# Substitutions in a nanobody against a STAS domain-containing protein

The target is a STAS domain-containing protein from Hyphomicrobiales.

Target sequence: MPFEVREGVVALKGACTIEEAEALHEAVRDLGDARFDLSGTSYMHTAIVQVILASGGTLAARPAEVDPVLGACLDTLRPA

Starting nanobody, numbered sequentially rather than by an antibody scheme: QVQLVESGGGLVQAGGSLRLACIASGRTSDPRVMAWFRQAPGKEREFVAAISWTIGRTYYGESVKGRFTISRDNAKNTVYLQMNRLKPEDTAVYFCAAIVFDFDEDSPFEMKYFWGQGTQVTVSS

Here is the predicted structure of the unmutated complex.
């Protein structure tokens, strides 16, 4: 299971592939102030990053490893 | 509708330095990330460096880390790539890229890359 939602925190784990993008989008759509913990990820597809950025949420923790351009894009989120 | 113009390329001997500049103009959409890529003949385009516009955090490809520095001048809408201790392996066309999040009516969120025309860097041995 690539992500968990607990008390407004969305924690992503492991390899987050394109196959999880729709489920993530649905899970965060109604949260209003999602806070993303990406520290447990080993990979993130571009679609996952796009869902996170579109949510209007905040970044609680940066990914340990991510494509450099995608990592720079995630830096545009405000810290939680 | 971001236009990117690179400059500063040329011929340089190994061990030398060059400074590339990329001037962004056009629509006022703020790019979230500016980056440099390079492409040598017969090879795929390779990531070189990126800078996040909001916090100025920089990222580098492993082959250039410690030798290249990306920086920005917000007043001039310009991103620079300082290239030191150049090697023949650095020979390539260098491209500036801007990554913009487009709020297209047909797609709720999309990352778009805008590319310059490229500037040739040639490092002779």

All structures and binding effects here, however plausible, are computed predictions and have not been measured.

## Y59F/F101W

Binder Tyr59, in CDR2, hydrogen-bonds to target Arg62, Asp75 and the Gly71 backbone, and lies against Pro68, Gly71 and Ala72. Binder Phe101, in CDR3, contacts target Leu53 and Cys73. Should Y59F/F101W go into affinity maturation?

Result: Optional; predicted binding is about the same, and the parent sequence stays. Phe59 keeps the packing without the hydrogen bonds, while Trp101 adds target Thr76. The ring at 59 may matter more than its hydroxyl.

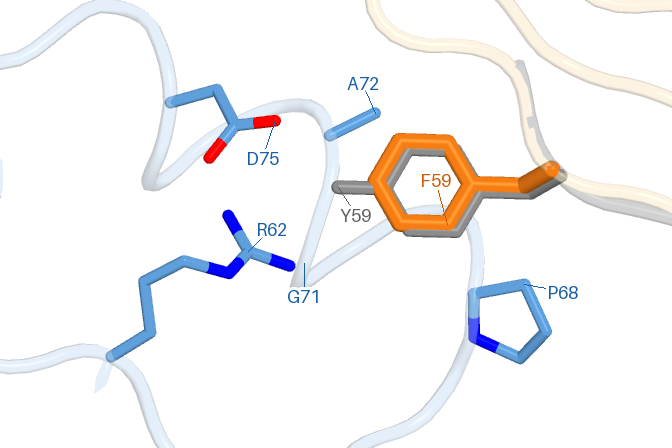
Y59F near target Arg62, Pro68, Ala72 and Asp75, with the old side chain gray, the new one orange and target residues blue. Here and below, any dashes link polar atoms that lie close in one sampled model; the text follows the consensus of the predictions, so the two can differ.

## R32N/Y59V/F101M/F109L

Besides Tyr59 and Phe101, this variant replaces CDR1 Arg32, which touches target Thr76, and CDR3 Phe109, which covers target Gln50, Leu53 and Ala54. How would it fare against the parent sequence?

Result: Likely worse, so it is set aside. No reliable binding arrangement emerges. Removing three aromatic rings may cost too much packing surface.

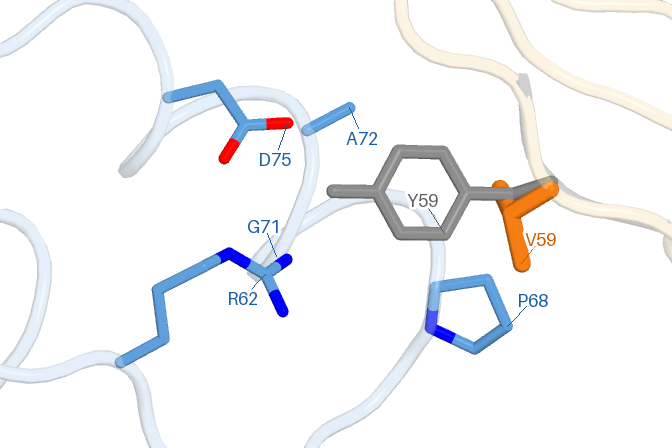
Y59V overlaid on the parent's pose, near target Arg62, Pro68, Ala72 and Asp75.

## S52D/Y59W/F101Y/F109G

CDR2 Ser52 rests against target Ala72 and changes along with the same three binder aromatics. Do these substitutions improve complementarity?

Result: No, predicted binding worsens, and the parent sequence stays. The complex cannot be modelled with confidence. Possibly Asp52 repels target Asp75, or glycine leaves a gap where Phe109 was.

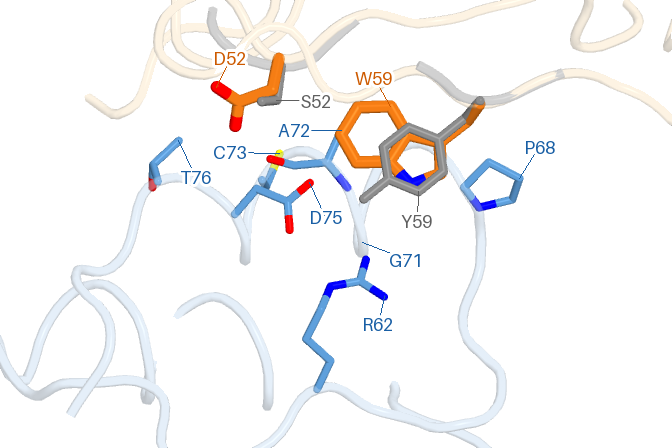
Y59W and S52D overlaid on the parent's pose, near target Arg62, Ala72, Asp75 and Thr76.

## Y59G/F101L

Binder Tyr59 bridges target Arg62 and Asp75, while binder Phe101 meets target Leu53 and Cys73. Is Y59G/F101L predicted to gain or lose affinity?

Result: It loses predicted affinity and is not kept. Its placement is uncertain. Glycine removes the whole side chain at 59 and loosens the backbone, either of which could contribute.

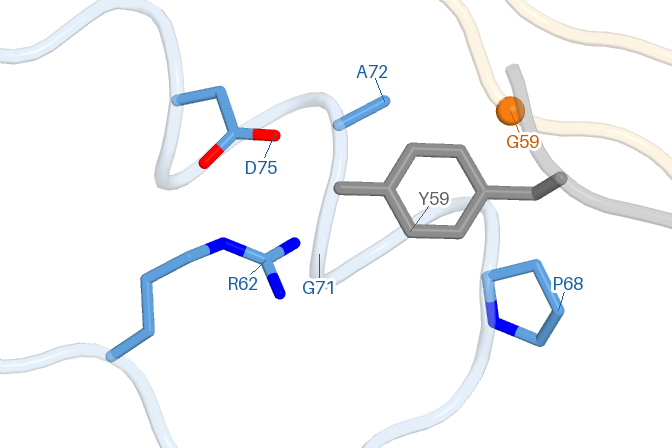
Y59G with target Arg62, Pro68, Gly71, Ala72 and Asp75.

## R57K/Y59A

CDR2 Arg57 forms a salt bridge with target Asp75 and touches the like-charged Arg62, both partners of binder Tyr59. Would dropping R57K/Y59A mean missing a better predicted binder?

Result: No, drop it; computed binding declines. Without a dependable pose, one can only infer that altering both residues weakens the hold around target Asp75.

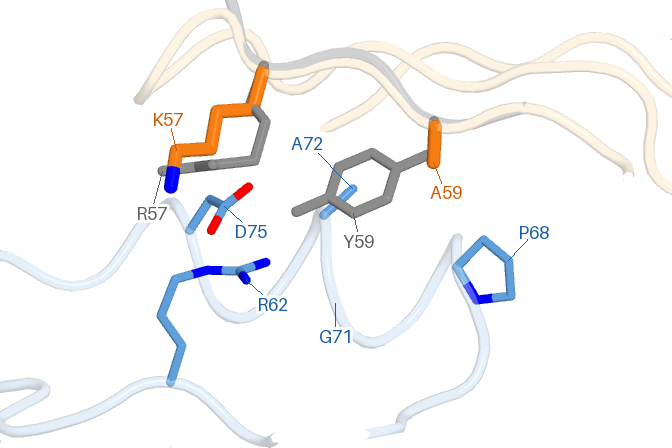
Y59A and R57K overlaid on the parent's pose, near target Arg62, Ala72 and Asp75.

## T54Y/F101Y

CDR2 Thr54 only grazes target Asp75 and Thr76, whereas binder Phe101 sits on target Leu53 and Cys73. Does T54Y/F101Y outperform the parent sequence?

Result: No; predicted performance is on par, and the parent stays. Tyr54 finds no lasting partner, Tyr101 keeps the old contacts, and binder Arg32 leaves target Thr76. An added hydroxyl at 101 appears tolerated.

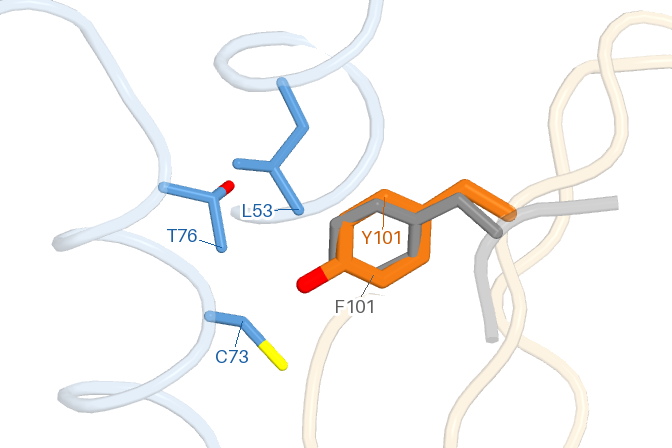
F101Y with target Leu53, Cys73 and Thr76.

## S52I/P108R

Binder Ser52 contacts target Ala72, while CDR3 Pro108 has no consistent target contact. Should S52I/P108R go into affinity maturation?

Result: Yes; predicted binding improves greatly, and this becomes the parent sequence. Ile52 spans target Ala72, Asp75 and Thr76, while Arg108 has no steady partner. In CDR3, Ile99 gains target Cys73, and Met111 gains target Val49 and a backbone hydrogen bond to Gln50. Binder Arg32, Ile55 and Tyr59 lose target Thr76, Asp75 and Pro68, respectively. Fuller packing by the larger, nonpolar Ile52 is a plausible cause, though neither substitution is tested alone.

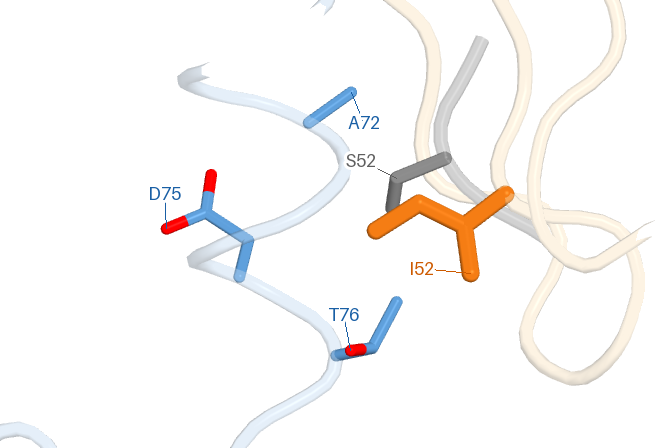
S52I with target Ala72, Asp75 and Thr76.

## D106Y/F109P

In CDR3, Asp106 makes no stable target contact, and Phe109 lies across target Gln50, Leu53 and Ala54. How would a binder carrying D106Y/F109P fare?

Result: Likely worse than the parent sequence, which stays. Tyr106 remains unengaged, and Pro109 reaches only target Ala54. Binder Phe101 trades target Cys73 for Gln50 and Ala54, and binder Met111 loses target Leu53 and Leu70. Proline probably disturbs the loop's packing, outweighing a new hydrogen bond from binder Arg32 to target Thr76.

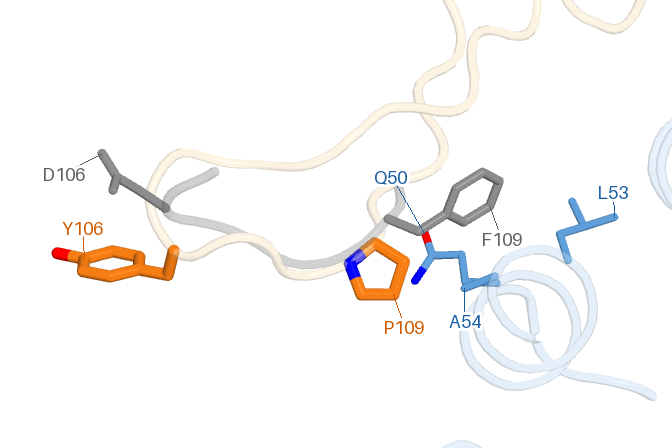
F109P and D106Y with target Gln50, Leu53 and Ala54.

## F101T/M111I

Binder Phe101 now touches target Leu53, Cys73 and Thr76. Binder Met111 contacts target Val49, Gln50, Leu53, Leu70 and Cys73, and its backbone hydrogen-bonds to Gln50. Does F101T/M111I improve complementarity?

Result: Yes, modelled binding improves, and both substitutions carry forward. Thr101 merely brushes target Leu53. Ile111 keeps the backbone bond and meets target Thr46, Val49, Gln50 and Leu53. Binder Arg32 gains target Cys73 and Thr76, hydrogen-bonding to the latter, while binder Ile99 loses Cys73. The less flexible isoleucine and the Arg32 contacts may outweigh the lost ring.

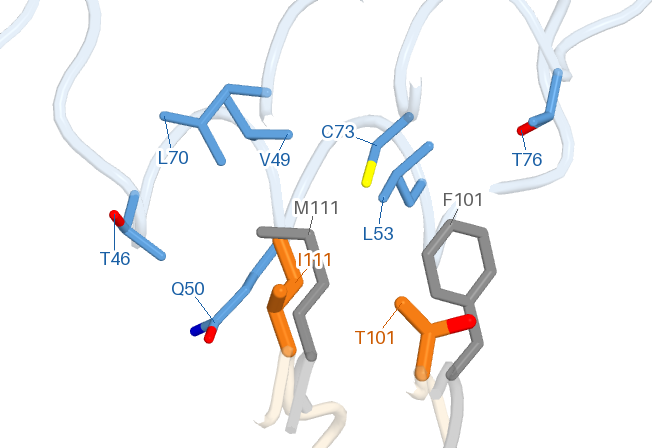
M111I and F101T with target Thr46, Val49, Gln50, Leu53 and Cys73.

## V33M/R57W/I99L/Y113A

CDR1 Val33 sits against target Ala72 and Cys73, and binder Arg57 pairs with target Asp75. CDR3 Ile99 and Tyr113 both touch target Val69. Is this variant predicted to gain or lose affinity?

Result: It loses heavily in the prediction and is discarded. No trustworthy complex is found. Losing the salt bridge and thinning the cover over target Val69 are both possible causes.

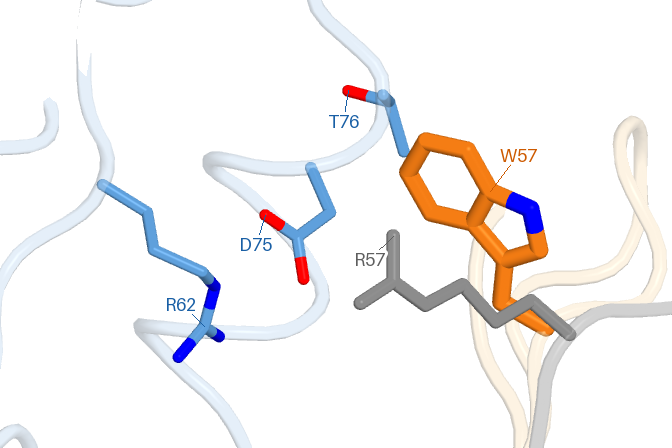
R57W overlaid on the parent's pose, near target Arg62, Asp75 and Thr76.

## V33I/T101F/F109L/E110T

Binder Val33 contacts target Ala72 and Cys73, and binder Phe109 covers target Gln50, Leu53 and Ala54. CDR3 Thr101 and Glu110 skim target Leu53 and Gln50, respectively. Would dropping this variant mean missing a better predicted binder?

Result: Yes, keep it; it is predicted to bind better and becomes the parent sequence. Ile33, Leu109 and Thr110 retain their predecessors' contacts, and Phe101 regains target Leu53, Cys73 and Thr76. Binder Arg108 now forms a salt bridge with target Glu22 and leans on His25. Binder Ile111 gains target Cys73, while binder Arg32 gives up its hold on Cys73 and Thr76. The restored ring and new charge pair may both help, but no single substitution can be credited.

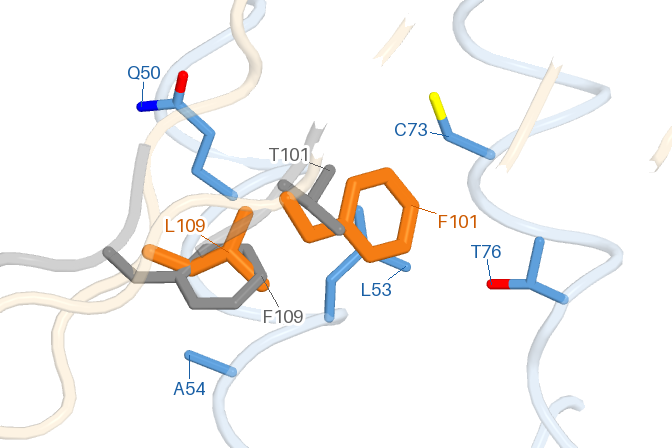
F109L and T101F with target Gln50, Leu53, Ala54, Cys73 and Thr76.

## I33Y/T110S/I111L/Y113H

Binder Ile33 meets target Ala72 and Cys73, and binder Tyr113 meets target Val69. Binder Thr110 grazes target Gln50, to which binder Ile111 hydrogen-bonds through its backbone while also touching target Leu53 and Cys73. Does this variant outperform the parent sequence?

Result: No; it is predicted to underperform badly and is not kept. Its binding mode is unresolved. Tyrosine at 33 may be too bulky so close to the target helix, though the other substitutions could contribute.

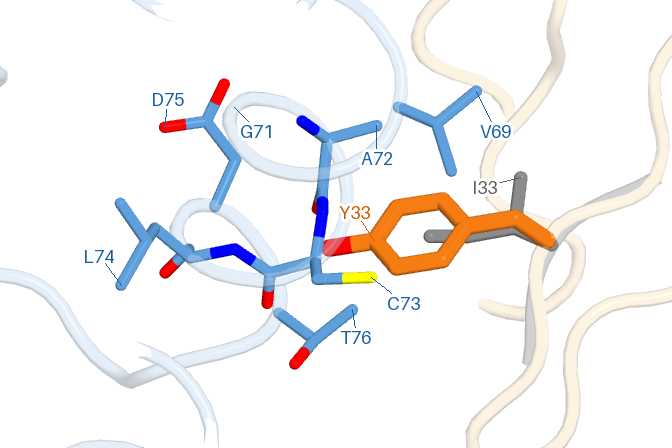
I33Y overlaid on the parent's pose, near target Val69, Ala72, Cys73 and Thr76.

## I33A/Y59D/R108P/Y113F

Binder Ile33 and Tyr59 share target Ala72, with Tyr59 also hydrogen-bonding to target Asp75. Binder Arg108 engages target Glu22 and His25, and binder Tyr113 touches target Val69. Should these substitutions go into affinity maturation?

Result: No; they severely undermine predicted binding, leaving no convincing pose. Asp59 would bring negative charge near target Asp75, and Pro108 cannot form the salt bridge, so electrostatics may be partly responsible.

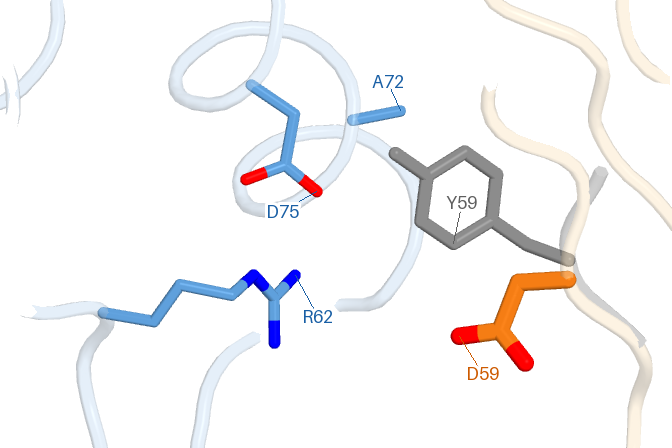
Y59D overlaid on the parent's pose, near target Arg62, Ala72 and Asp75.

## R32Q/I33L

In CDR1, Arg32 now only brushes target Thr76, while Ile33 rests on target Ala72 and Cys73. How would a binder carrying R32Q/I33L fare?

Result: Likely on par with the parent sequence, which stays. Gln32 has no lasting contact, Leu33 keeps both partners, and binder Ile52 loses target Ala72. Position 33 seems to accept a similarly sized aliphatic side chain.

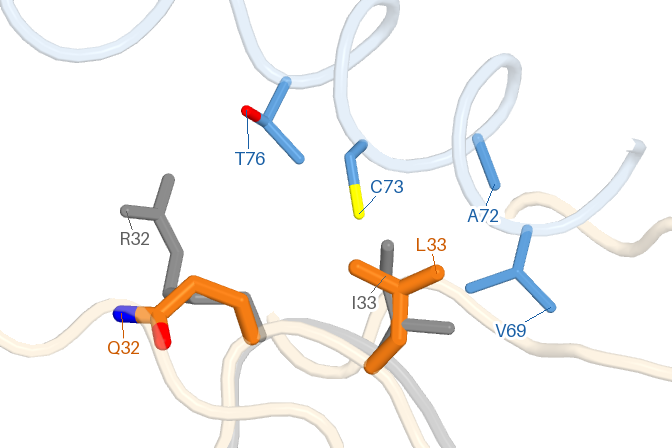
I33L and R32Q with target Val69, Ala72, Cys73 and Thr76.

## Y59V/F103I

Binder Tyr59 lies on target Ala72 and hydrogen-bonds to Asp75, whereas CDR3 Phe103 hardly reaches target Ala54. Does Y59V/F103I improve complementarity?

Result: No, predicted binding worsens sharply, and the parent sequence stays. The binder cannot be placed reliably. Since Phe103 is peripheral, the likelier cause is that valine lacks the reach and flat surface of Tyr59.

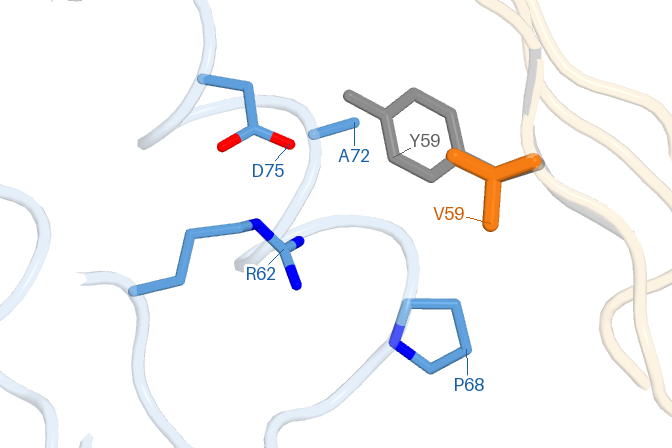
Y59V overlaid on the parent's pose, near target Arg62, Pro68, Ala72 and Asp75.

## I33R/L109R

Binder Ile33 covers target Ala72 and Cys73, and binder Leu109 covers target Gln50, Leu53 and Ala54. Is I33R/L109R predicted to gain or lose affinity?

Result: Predicted affinity falls steeply, and the variant is discarded. No clear bound arrangement appears. Both sites are largely nonpolar, so burying charged arginines there is probably costly.

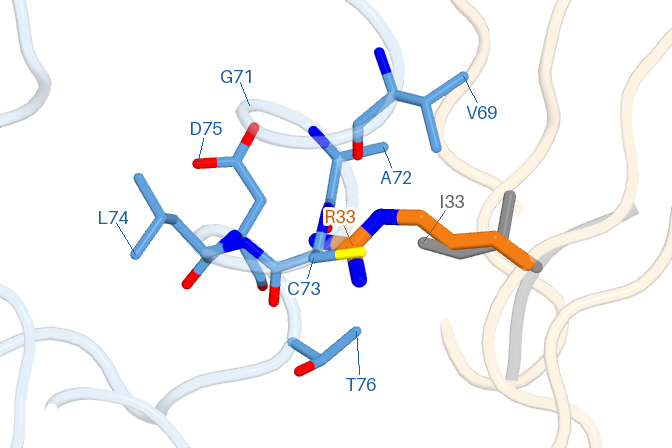
I33R overlaid on the parent's pose, near target Val69, Ala72, Cys73 and Asp75.

## R57Y/Y59G

Binder Arg57 and Tyr59 hold target Asp75 by a salt bridge and a hydrogen bond, and Tyr59 also touches target Ala72. Would dropping R57Y/Y59G mean missing a better predicted binder?

Result: No, drop it; computed binding declines greatly. The pose is uncertain, but the variant presumably loses both links to Asp75 along with the ring over Ala72.

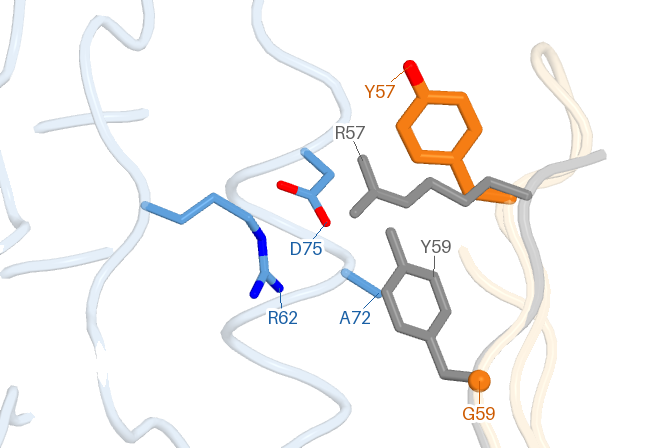
R57Y and Y59G overlaid on the parent's pose, near target Arg62, Ala72 and Asp75.

## R32K/F103Y

Binder Arg32 and Phe103 make only glancing contact with target Thr76 and Ala54, respectively. Does R32K/F103Y outperform the parent sequence?

Result: No; predicted performance is comparable, and the parent stays. Neither Lys32 nor Tyr103 steadily touches the target, suggesting that conservative changes at the rim matter little.

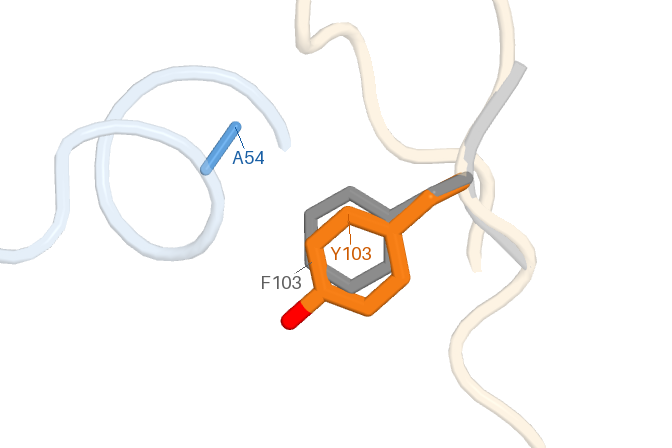
F103Y with target Ala54.

## What this target wants from a binder

The best design carries V33I/S52I/P108R/F109L/E110T/M111I. Its interface is confidently modelled, and it is predicted to bind far better than the starting nanobody.

Final sequence: QVQLVESGGGLVQAGGSLRLACIASGRTSDPRIMAWFRQAPGKEREFVAAIIWTIGRTYYGESVKGRFTISRDNAKNTVYLQMNRLKPEDTAVYFCAAIVFDFDEDSRLTIKYFWGQGTQVTVSS

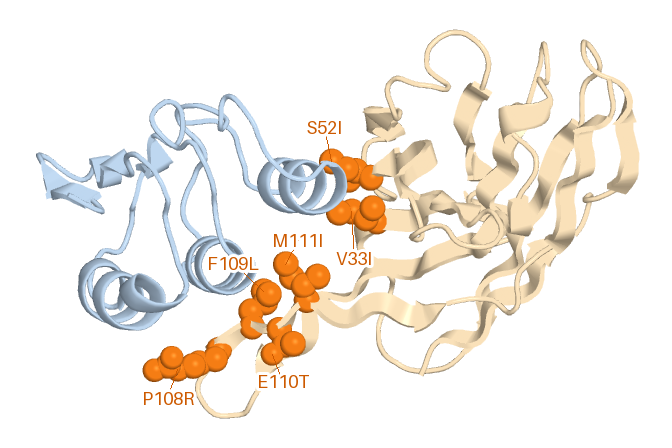
The final complex, with the target pale blue, the binder pale orange and side chains that differ from the start as orange spheres.

The predictions favor nonpolar cover for the target's helices. Binder Ile33 and Ile52 sit around target Ala72, while binder Phe101, Leu109 and Ile111 surround target Leu53, with the backbone at 111 bonding to target Gln50. Valine, isoleucine or leucine suits position 33, and leucine or phenylalanine suits 109. Position 101 is more permissive, accepting other aromatics and, alongside M111I, threonine. Binder Ile99, Tyr113 and the framework residues Phe37 and Phe47 enclose target Val69.

Around this patch, the predictions favor binder Arg57 and Arg108 opposite target Asp75 and Glu22, respectively, and a tyrosine or phenylalanine ring at binder position 59. Every variant with another residue at 59 fares worse.

They disfavor charge or a large size change at 33, glycine, proline or arginine at 109, and replacement of Arg57 or Tyr113. Each of these cautions is an inference from variants carrying several substitutions at once.